# Fitting a minibinder to an MPN domain

The surface this binder covers runs from an exposed, hydrophobic loop, across a nonpolar patch where a helix meets several strands, to a rim of polar and charged side chains. It belongs to an MPN domain-containing protein from Mycoplasmatota.

Target sequence: MGCVLWLIEMIKTSNKNTYNLVEVRLTRKKRLFPFDIPILTPGAAGKFFQTMISHKDREVLCAIGMDMKGYITYYEVIHIGTLSQSIIHPREVFKASILSNSNAIIIAHNHPSGDVSPSNNDRHATKRIMEAGELIGIDLIDHLIIAEDRYYSIKENKTYYNERKENE

The 87-residue minibinder meets it with a helix, the loop that follows, and a few strand residues.

Starting sequence: GVRMRYVTKDGRRAAEVEVELQGYTLVAFLYFDDDDELSTARVFRRDASDLNPADQVEIASDVDPTLYLGYLAMVTGADIKPPKARQ

Predicted structure:
């Protein structure tokens, strides 16, 4: 079982009564990846997000969802640019996870400076997202802060450094 | 480990990404578009028992190149950066 891409179409109509009609459809696309491997370790997510966003010159907030078996259900870039508490909002964070029938999510953002220390805003936003997830039944596994040579796990309150060897 | 090099594949500029796993090798071609951005990928598998590279089998097409690399980093634990086009 691989990842699938969900396409949501909203059909908007107008008539003399000026009402909007929307229709939500789920469209399963072919697998995005040749891997049929669940997320096995906390460090696996860190490596994934480092590849996706550690090199970006702006802050990028993104997420992956997982099903009950641990397979990735989606990847989403939620926002590009300076992050604020209004941007890290439960409605926007969970939208794709709800539509993809995900069981859990991991969110991440990068600090282009390389300093992965979480701000008070990062911590407060993480708590709000976690509490919202508990209410809706989609767990927030972690919020990672990403740099090229390290990442910080907010849940574990710990920095993980990439390994360097003499011949690297 | 993960090995990358620049190639021409199907008449297009590409980065070839190769990784040896337990019992097989994955080979991906990450294509650059005219704006020098990664646009798509084709992924092939070559089993260790195959002695001829021409026997590799395409297992995925129209793959997001950066997303493929993210998954590869997850699976292997390698530090992987998406390649940039050469001029």
């Amino acid at each position: 079982m691989g990842c699938v891409l969900w396409l949501i179409e909203m059909i908007k109509t107008s008539n003399k009564n000026t009402y909007n009609l929307v229709e939500v459809r789920l469209t399963r696309k072919k697998r995005l990846f040749p891997f049929d491997i669940p997320i096995l370790t906390p460090g696996a997510a860190g490596k994934f997000f480092q590849t996706m966003i550690s090199h970006k010159d702006r802050e990028v907030l993104c997420a992956i969802g997982m099903d009950m078996k641990g397979y990735i259900t989606y990847y989403e870039v939620i926002h590009i640019g300076t992050l604020s508490q209004s941007i890290i909002h439960p409605r926007e964070v969970f939208k794709a996870s709800i539509l993809s029938n995900s069981n859990a999510i991991i969110i991440a953002h990068n600090h282009p400076s390389g300093d992965v220390s979480p701000s008070n805003n990062d911590r407060h936003a993480t708590k709000r997202i976690m509490e919202a997830g508990e209410l809706i039944g989609i767990d927030l596994i972690d919020h990672l802060i990403i740099a090229e040579d390290r990442y910080y796990s907010i849940k574990e309150n710990k920095t993980y450094y990439n390994e360097r060897k003499e011949n690297e | 480990g993960v090995r990358m090099r620049y190639v021409t594949k199907d008449g297009r500029r590409a980065a070839e990404v190769e990784v040896e796993l337990q019992g097989y090798t994955l080979v991906a071609f990450l294509y650059f578009d005219d704006d020098d951005e990664l646009s798509t990928a084709r992924v092939f598998r070559r089993d260790a028992s195959d002695l001829n590279p021409a026997d590799q089998v395409e297992i995925a097409s129209d793959v997001d190149p950066t997303l493929y690399l993210g998954y590869l980093a997850m699976v292997t634990g390698a530090d992987i950066k998406p390649p940039k086009a050469r001029q």

All structures and effects described here come from a model's predictions, not from measurements. Each variant makes one or more swaps in the template, the best binder so far, and is compared with it. Residues belong to the binder unless marked as the target's.

## The strands and helix facing the target's loop

Q: Strand residue L26 rests against target F35. What does L26Y do?

A: Predicted affinity increases, and this becomes the template. Tyrosine keeps the contact, and L21 now reaches target F35 too. An aromatic neighbour may suit that phenylalanine better.

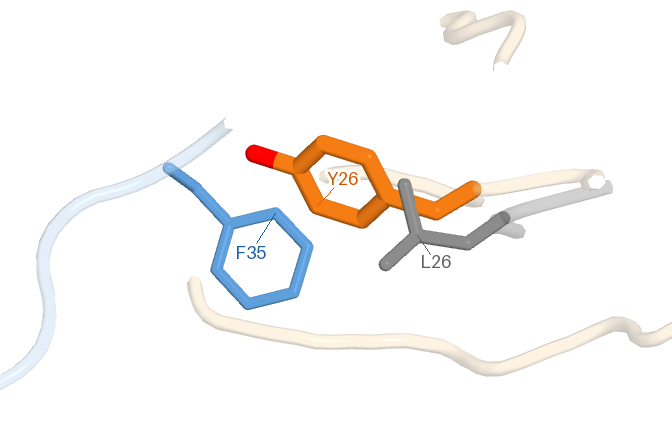
L26Y beside target F35, with the old side chain gray, the new one orange and the target blue. These views use one predicted model apiece and draw its polar contacts as dashes; a bond that most other predictions lack is treated as absent in the text.

Q: On the helix, L72 grazes target F35 and V75 meets target I37. What about L72I/V75G?

A: The variant ranks far worse, and the model cannot place it confidently. Glycine removes a nonpolar side chain and both swaps may weaken the helix, so either could be responsible.

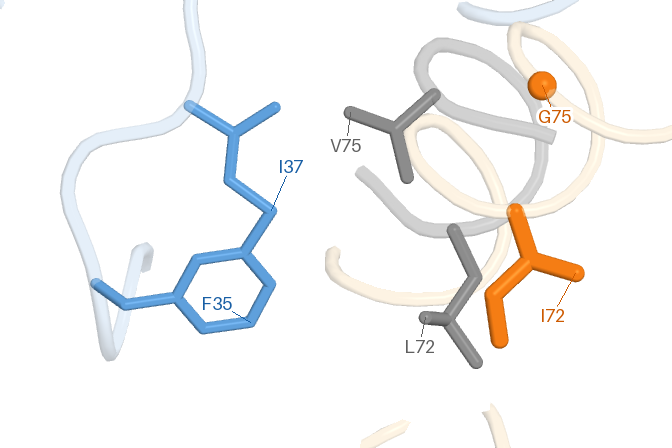
L72I/V75G with target F35 and I37.

## Along the target's helix

Q: The backbone of loop residue I80 hydrogen-bonds to target T51. How does I80T fare?

A: The modelled interaction gets much weaker. The hydrogen bond disappears, and D79 stops packing against target N162. Isoleucine's side chain may help position the loop's backbone.

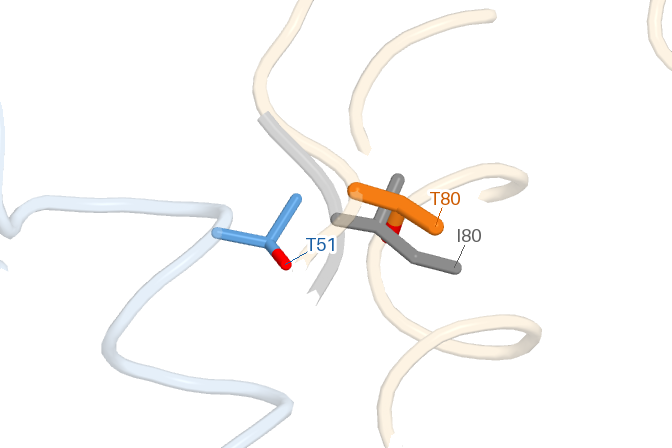
I80T beside target T51.

Q: Y26 contacts target F35, while P82 lies against target T51 and H55. What follows from Y26D/P82R?

A: The pair is predicted to destabilize the complex greatly. D26 hardly reaches target F35, R82 retains only target H55, and I80 loses its backbone bond. Charge beside the phenylalanine or a loop loosened by losing proline could explain it.

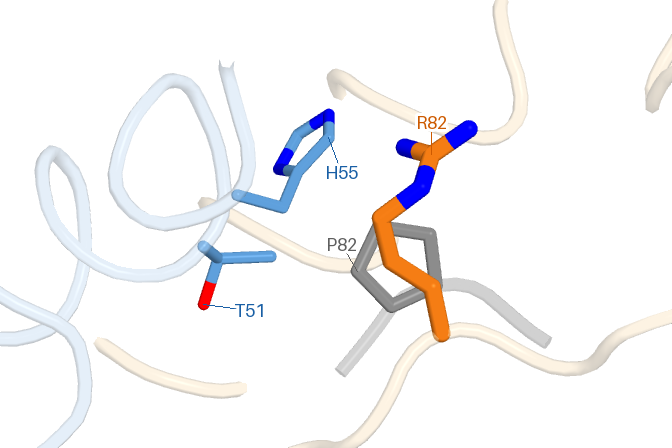
P82R with target T51 and H55.

Q: Helix residue T66 touches target M52. What happens with T66V?

A: It ranks better and is carried forward. The contact is the same, but a methyl replaces the hydroxyl, which probably suits the nonpolar methionine.

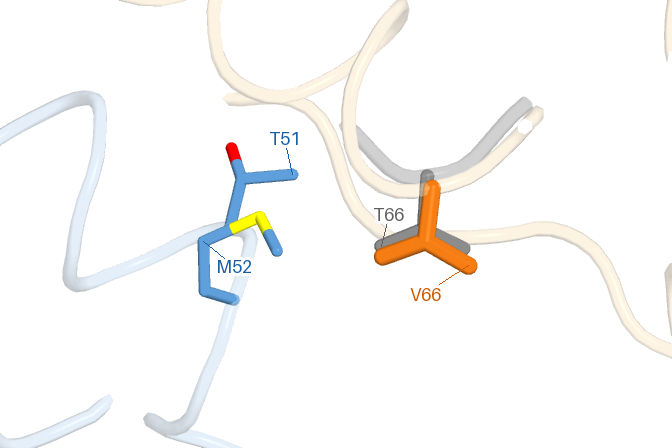
T66V with target T51 and M52.

## The edges of the interface

Q: Strand residue A60 has no consistent target contact. What does A60T do?

A: By the model, this variant is far less likely to bind, and no reliable placement emerges. Contacts do not explain this; perhaps the branched side chain crowds the binder's own fold.

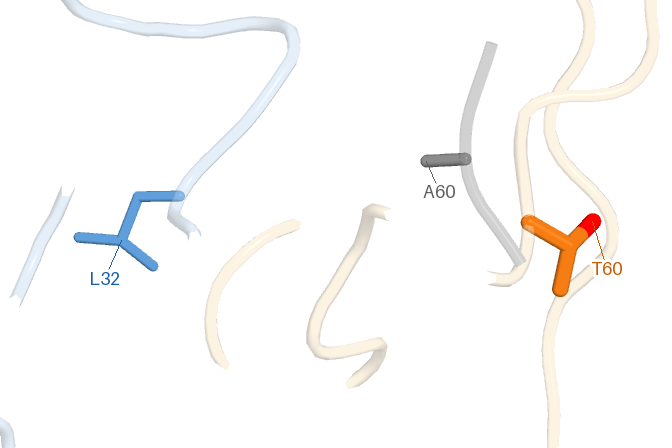
A60T near target L32.

Q: Loop residue D79 forms a salt bridge with target K47 and a hydrogen bond with target N162. What about D79N?

A: Predicted affinity is about unchanged, so the template stays. Asparagine hydrogen-bonds to target K47 and still touches target N162, suggesting that a neutral polar group can serve here.

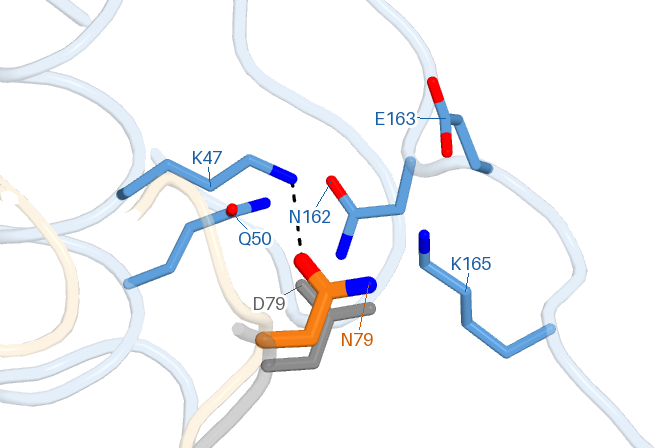
D79N among target K47, Q50, N162, E163 and K165.

Q: Strand residue I59 leans on target P34. How does I59N compare?

A: It ranks about the same and is not kept. The contact goes, while V43 meets target P34 and Y71 meets target I37, possibly compensating.

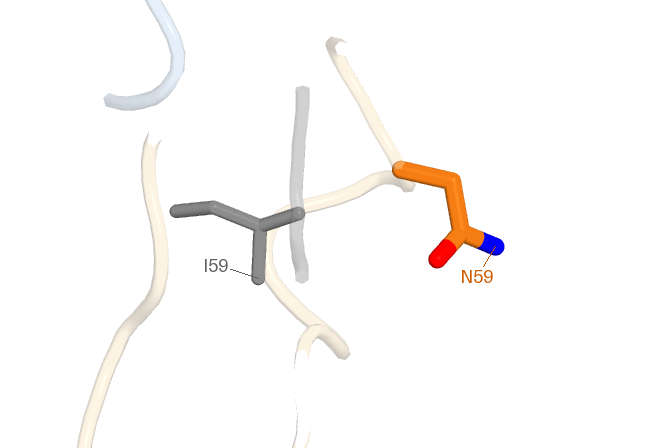
I59N, with the old binder laid onto the new pose and no target residue close enough to draw.

## The binder's helix and its neighbours

Q: Y26 touches target P34 and F35, and helix residue Y71 touches target F33 and I72. What comes of Y26M/Y71Q?

A: Predicted affinity decreases. M26 keeps both partners, whereas Q71 loses target I72. That points toward the missing ring at 71, though the swaps are not tested separately.

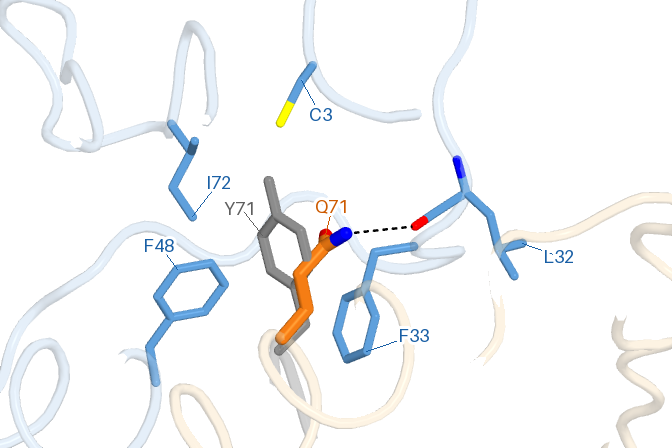
Y71Q among target C3, L32, F33, F48 and I72.

Q: V66 meets target M52, and Y68, also on the helix, spans target F33, P34 and F35. What does V66D/Y68F do?

A: The modelled interaction weakens. D66 only brushes target M52, F68 keeps just target P34, and Y26 and I59 lose that proline as V43 gains it. Placing a charge beside methionine is a plausible cost, but the lost tyrosine hydroxyl may matter too.

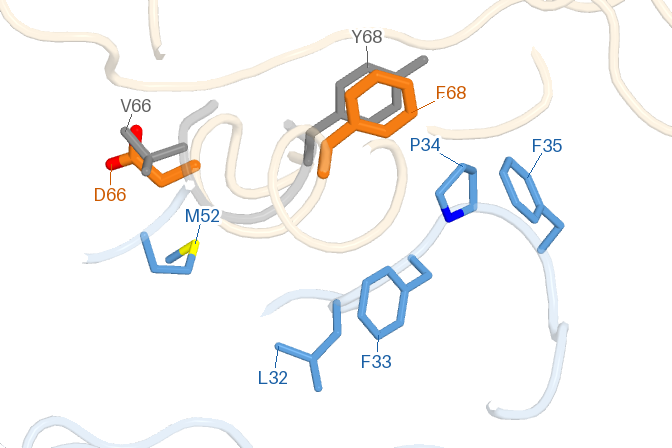
V66D/Y68F with target L32, F33, P34, F35 and M52.

Q: Past the helix, I80 makes its backbone bond to target T51. What about I80Q?

A: The variant ranks worse. That bond survives, but Y26, Y68 and D79 each lose some packing, while Y71 gains target L32. As with threonine, a more polar side chain may support the loop less well.

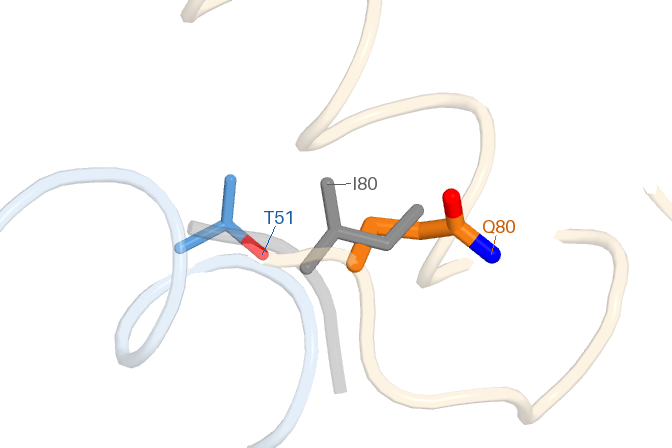
I80Q beside target T51.

Q: Strand residue V43 only skims target P34. How does V43A fare?

A: The modelled interaction holds roughly steady, and the template is unchanged. Alanine skims the same proline, although Y26 loses touch with it. Valine's extra bulk seems to add little.

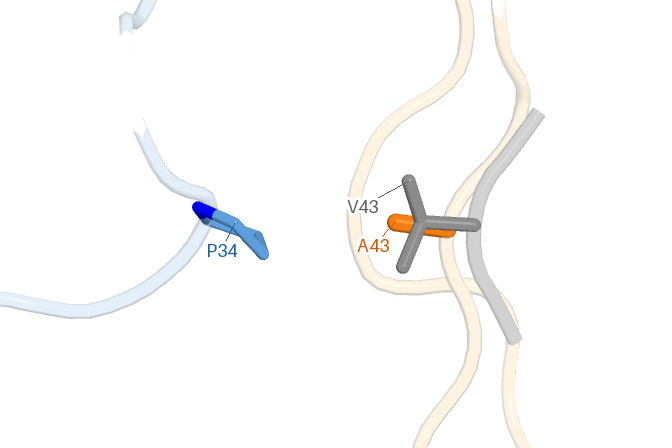
V43A beside target P34.

Q: Helix residue L69 makes marginal contact with target T51. What happens with L69H?

A: Predicted affinity drops sharply. Histidine's contact is just as marginal, but I80 loses its backbone bond, Y26 loses target P34 and Y68 loses target F33. Leucine may support the binder's internal packing and, through it, these contacts.

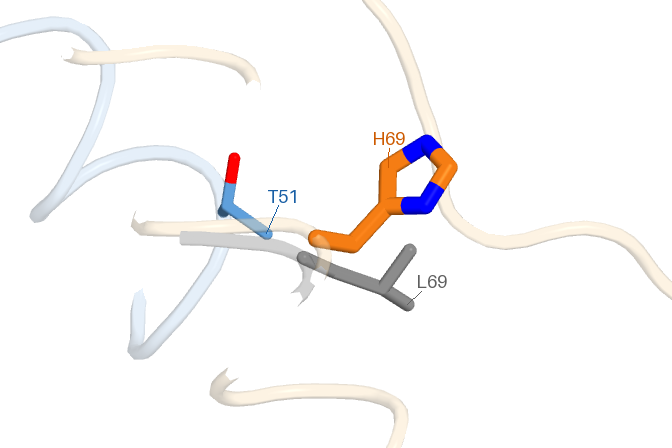
L69H beside target T51.

Q: Strand residue L21 lies against target F35, and V66 against target M52. What does L21Y/V66A do?

A: It ranks much worse. Y21 scarcely meets target F35 and A66 still touches target M52, while Y71 gains target L32 and G77 bonds to target K47. Tyrosine may fit poorly at 21, or alanine may cover the methionine less fully.

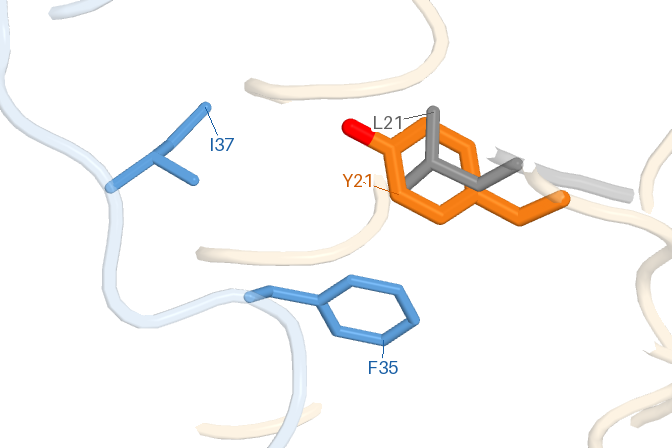
L21Y with target F35 and I37.

## The nonpolar patch and the surrounding loops

Q: Helix residue M74 sits among target I39, A44, F48 and I72, and loop residue K81 forms a salt bridge with target E148. What about M74W/K81R?

A: The pair is predicted to stabilize the complex and joins the template. W74 keeps methionine's partners and adds target P42, A45, I64, M66 and I106. R81 keeps the salt bridge, touches target Q50, and hydrogen-bonds to target S54 and the backbone of target E148. The G77 backbone also bonds to target K47, though Y26 and V75 lose some packing.

Tryptophan probably fills a hydrophobic pocket more completely, while arginine offers the rim more hydrogen-bond donors. Neither can be credited alone.

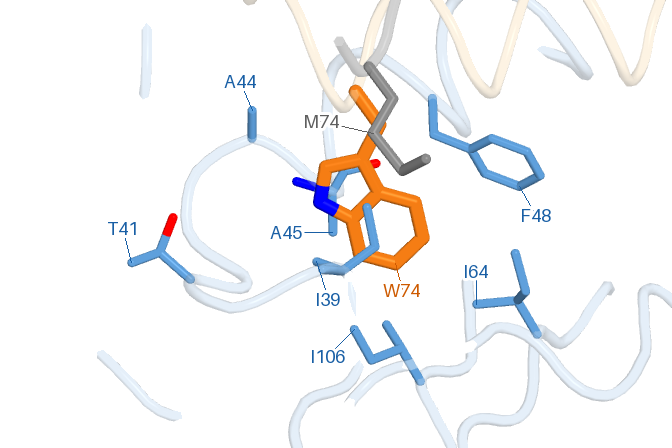
M74W among target I39, T41, A44, A45, F48, I64 and I106.

Q: Y71 now contacts target F33, I39 and I72 and hydrogen-bonds to the backbone of target I37. How does Y71D compare?

A: The model finds binding far less likely and gives no dependable arrangement. Aspartate presumably lacks the reach for those contacts and brings a charge into nonpolar surroundings.

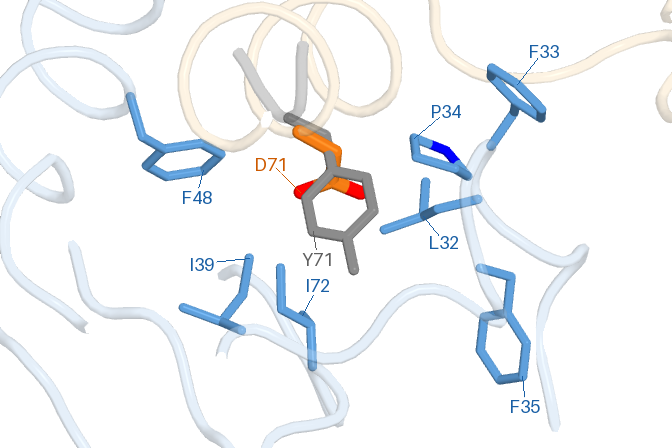
Y71D laid onto the earlier design's pose, with target residues including F33, I39, F48 and I72.

Q: Loop residue A78 lightly touches target K47. What does A78G do?

A: The modelled interaction becomes much weaker. The binder shifts, G78 has no steady partner, and R81 loses its bond to target S54. Packing also lapses between Y71 and target I72, and between D79 and target K47. Glycine may leave the loop too flexible.

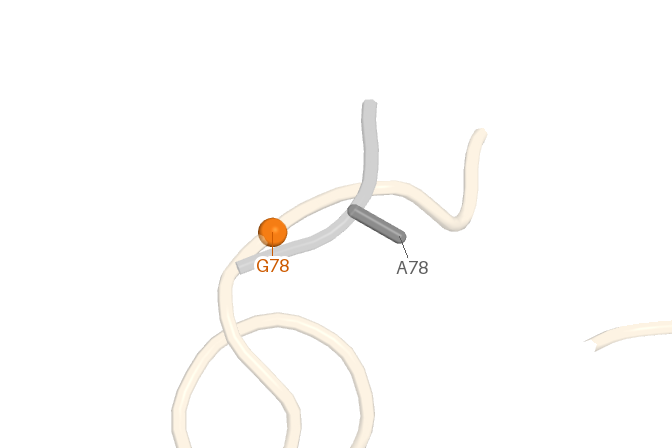
A78G, with the old binder laid onto the new pose and no target residue near enough to show.

Q: Loop residue D62 just reaches target K30. What follows from D62Q?

A: The ranking is essentially level, and the swap is not kept. Glutamine has no steady partner, Y71 loses target I39 and P82 loses target H55. The glancing contact with lysine appears dispensable.

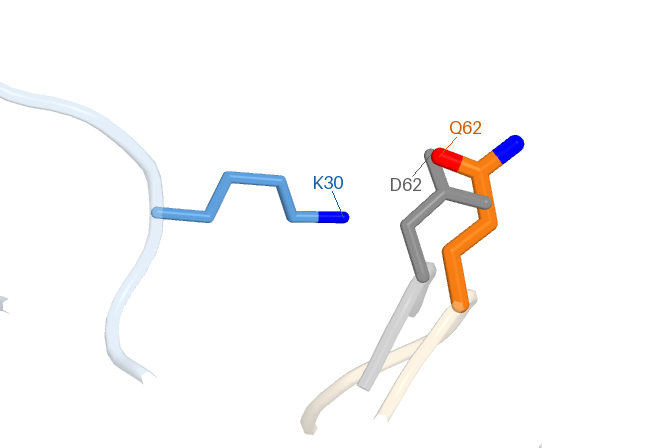
D62Q near target K30.

## What this surface wants

The best design carries L26Y/T66V/M74W/K81R. It ranks far better than the start, and its interface is confidently predicted.

Final sequence: GVRMRYVTKDGRRAAEVEVELQGYTYVAFLYFDDDDELSTARVFRRDASDLNPADQVEIASDVDPVLYLGYLAWVTGADIRPPKARQ

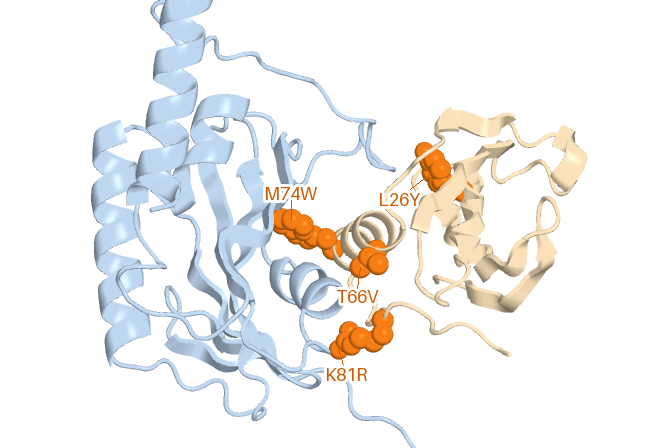
The final complex, with the target pale blue, the binder pale orange and side chains that differ from the start as orange spheres.

The predictions favor a helix with a hydrophobic, aromatic face. W74 occupies the pocket around target F48, Y71 combines ring packing with a hydrogen bond to the target's backbone, and nonpolar V66 covers target M52. L67 and Y68 extend that face. At strand position 26, tyrosine is preferred to leucine, although it is not among the final design's main contacts.

At the rim, they favor polar side chains on a well-supported loop: aspartate or asparagine at 79 for target K47, and a positive residue at 81 for target E148, with arginine tested only alongside W74. Backbone bonds from G77 and I80 and packing by P82 complete this edge.

Positions 43, 59 and 62 tolerate the swaps tried. The predictions argue against aspartate at 71, glycine at 78 and polar replacements for I80, and, less certainly because the swaps came in pairs, against aspartate at 26 or 66 and glycine at 75. They also favor keeping A60 and L69, which appear to matter despite making little contact with the target.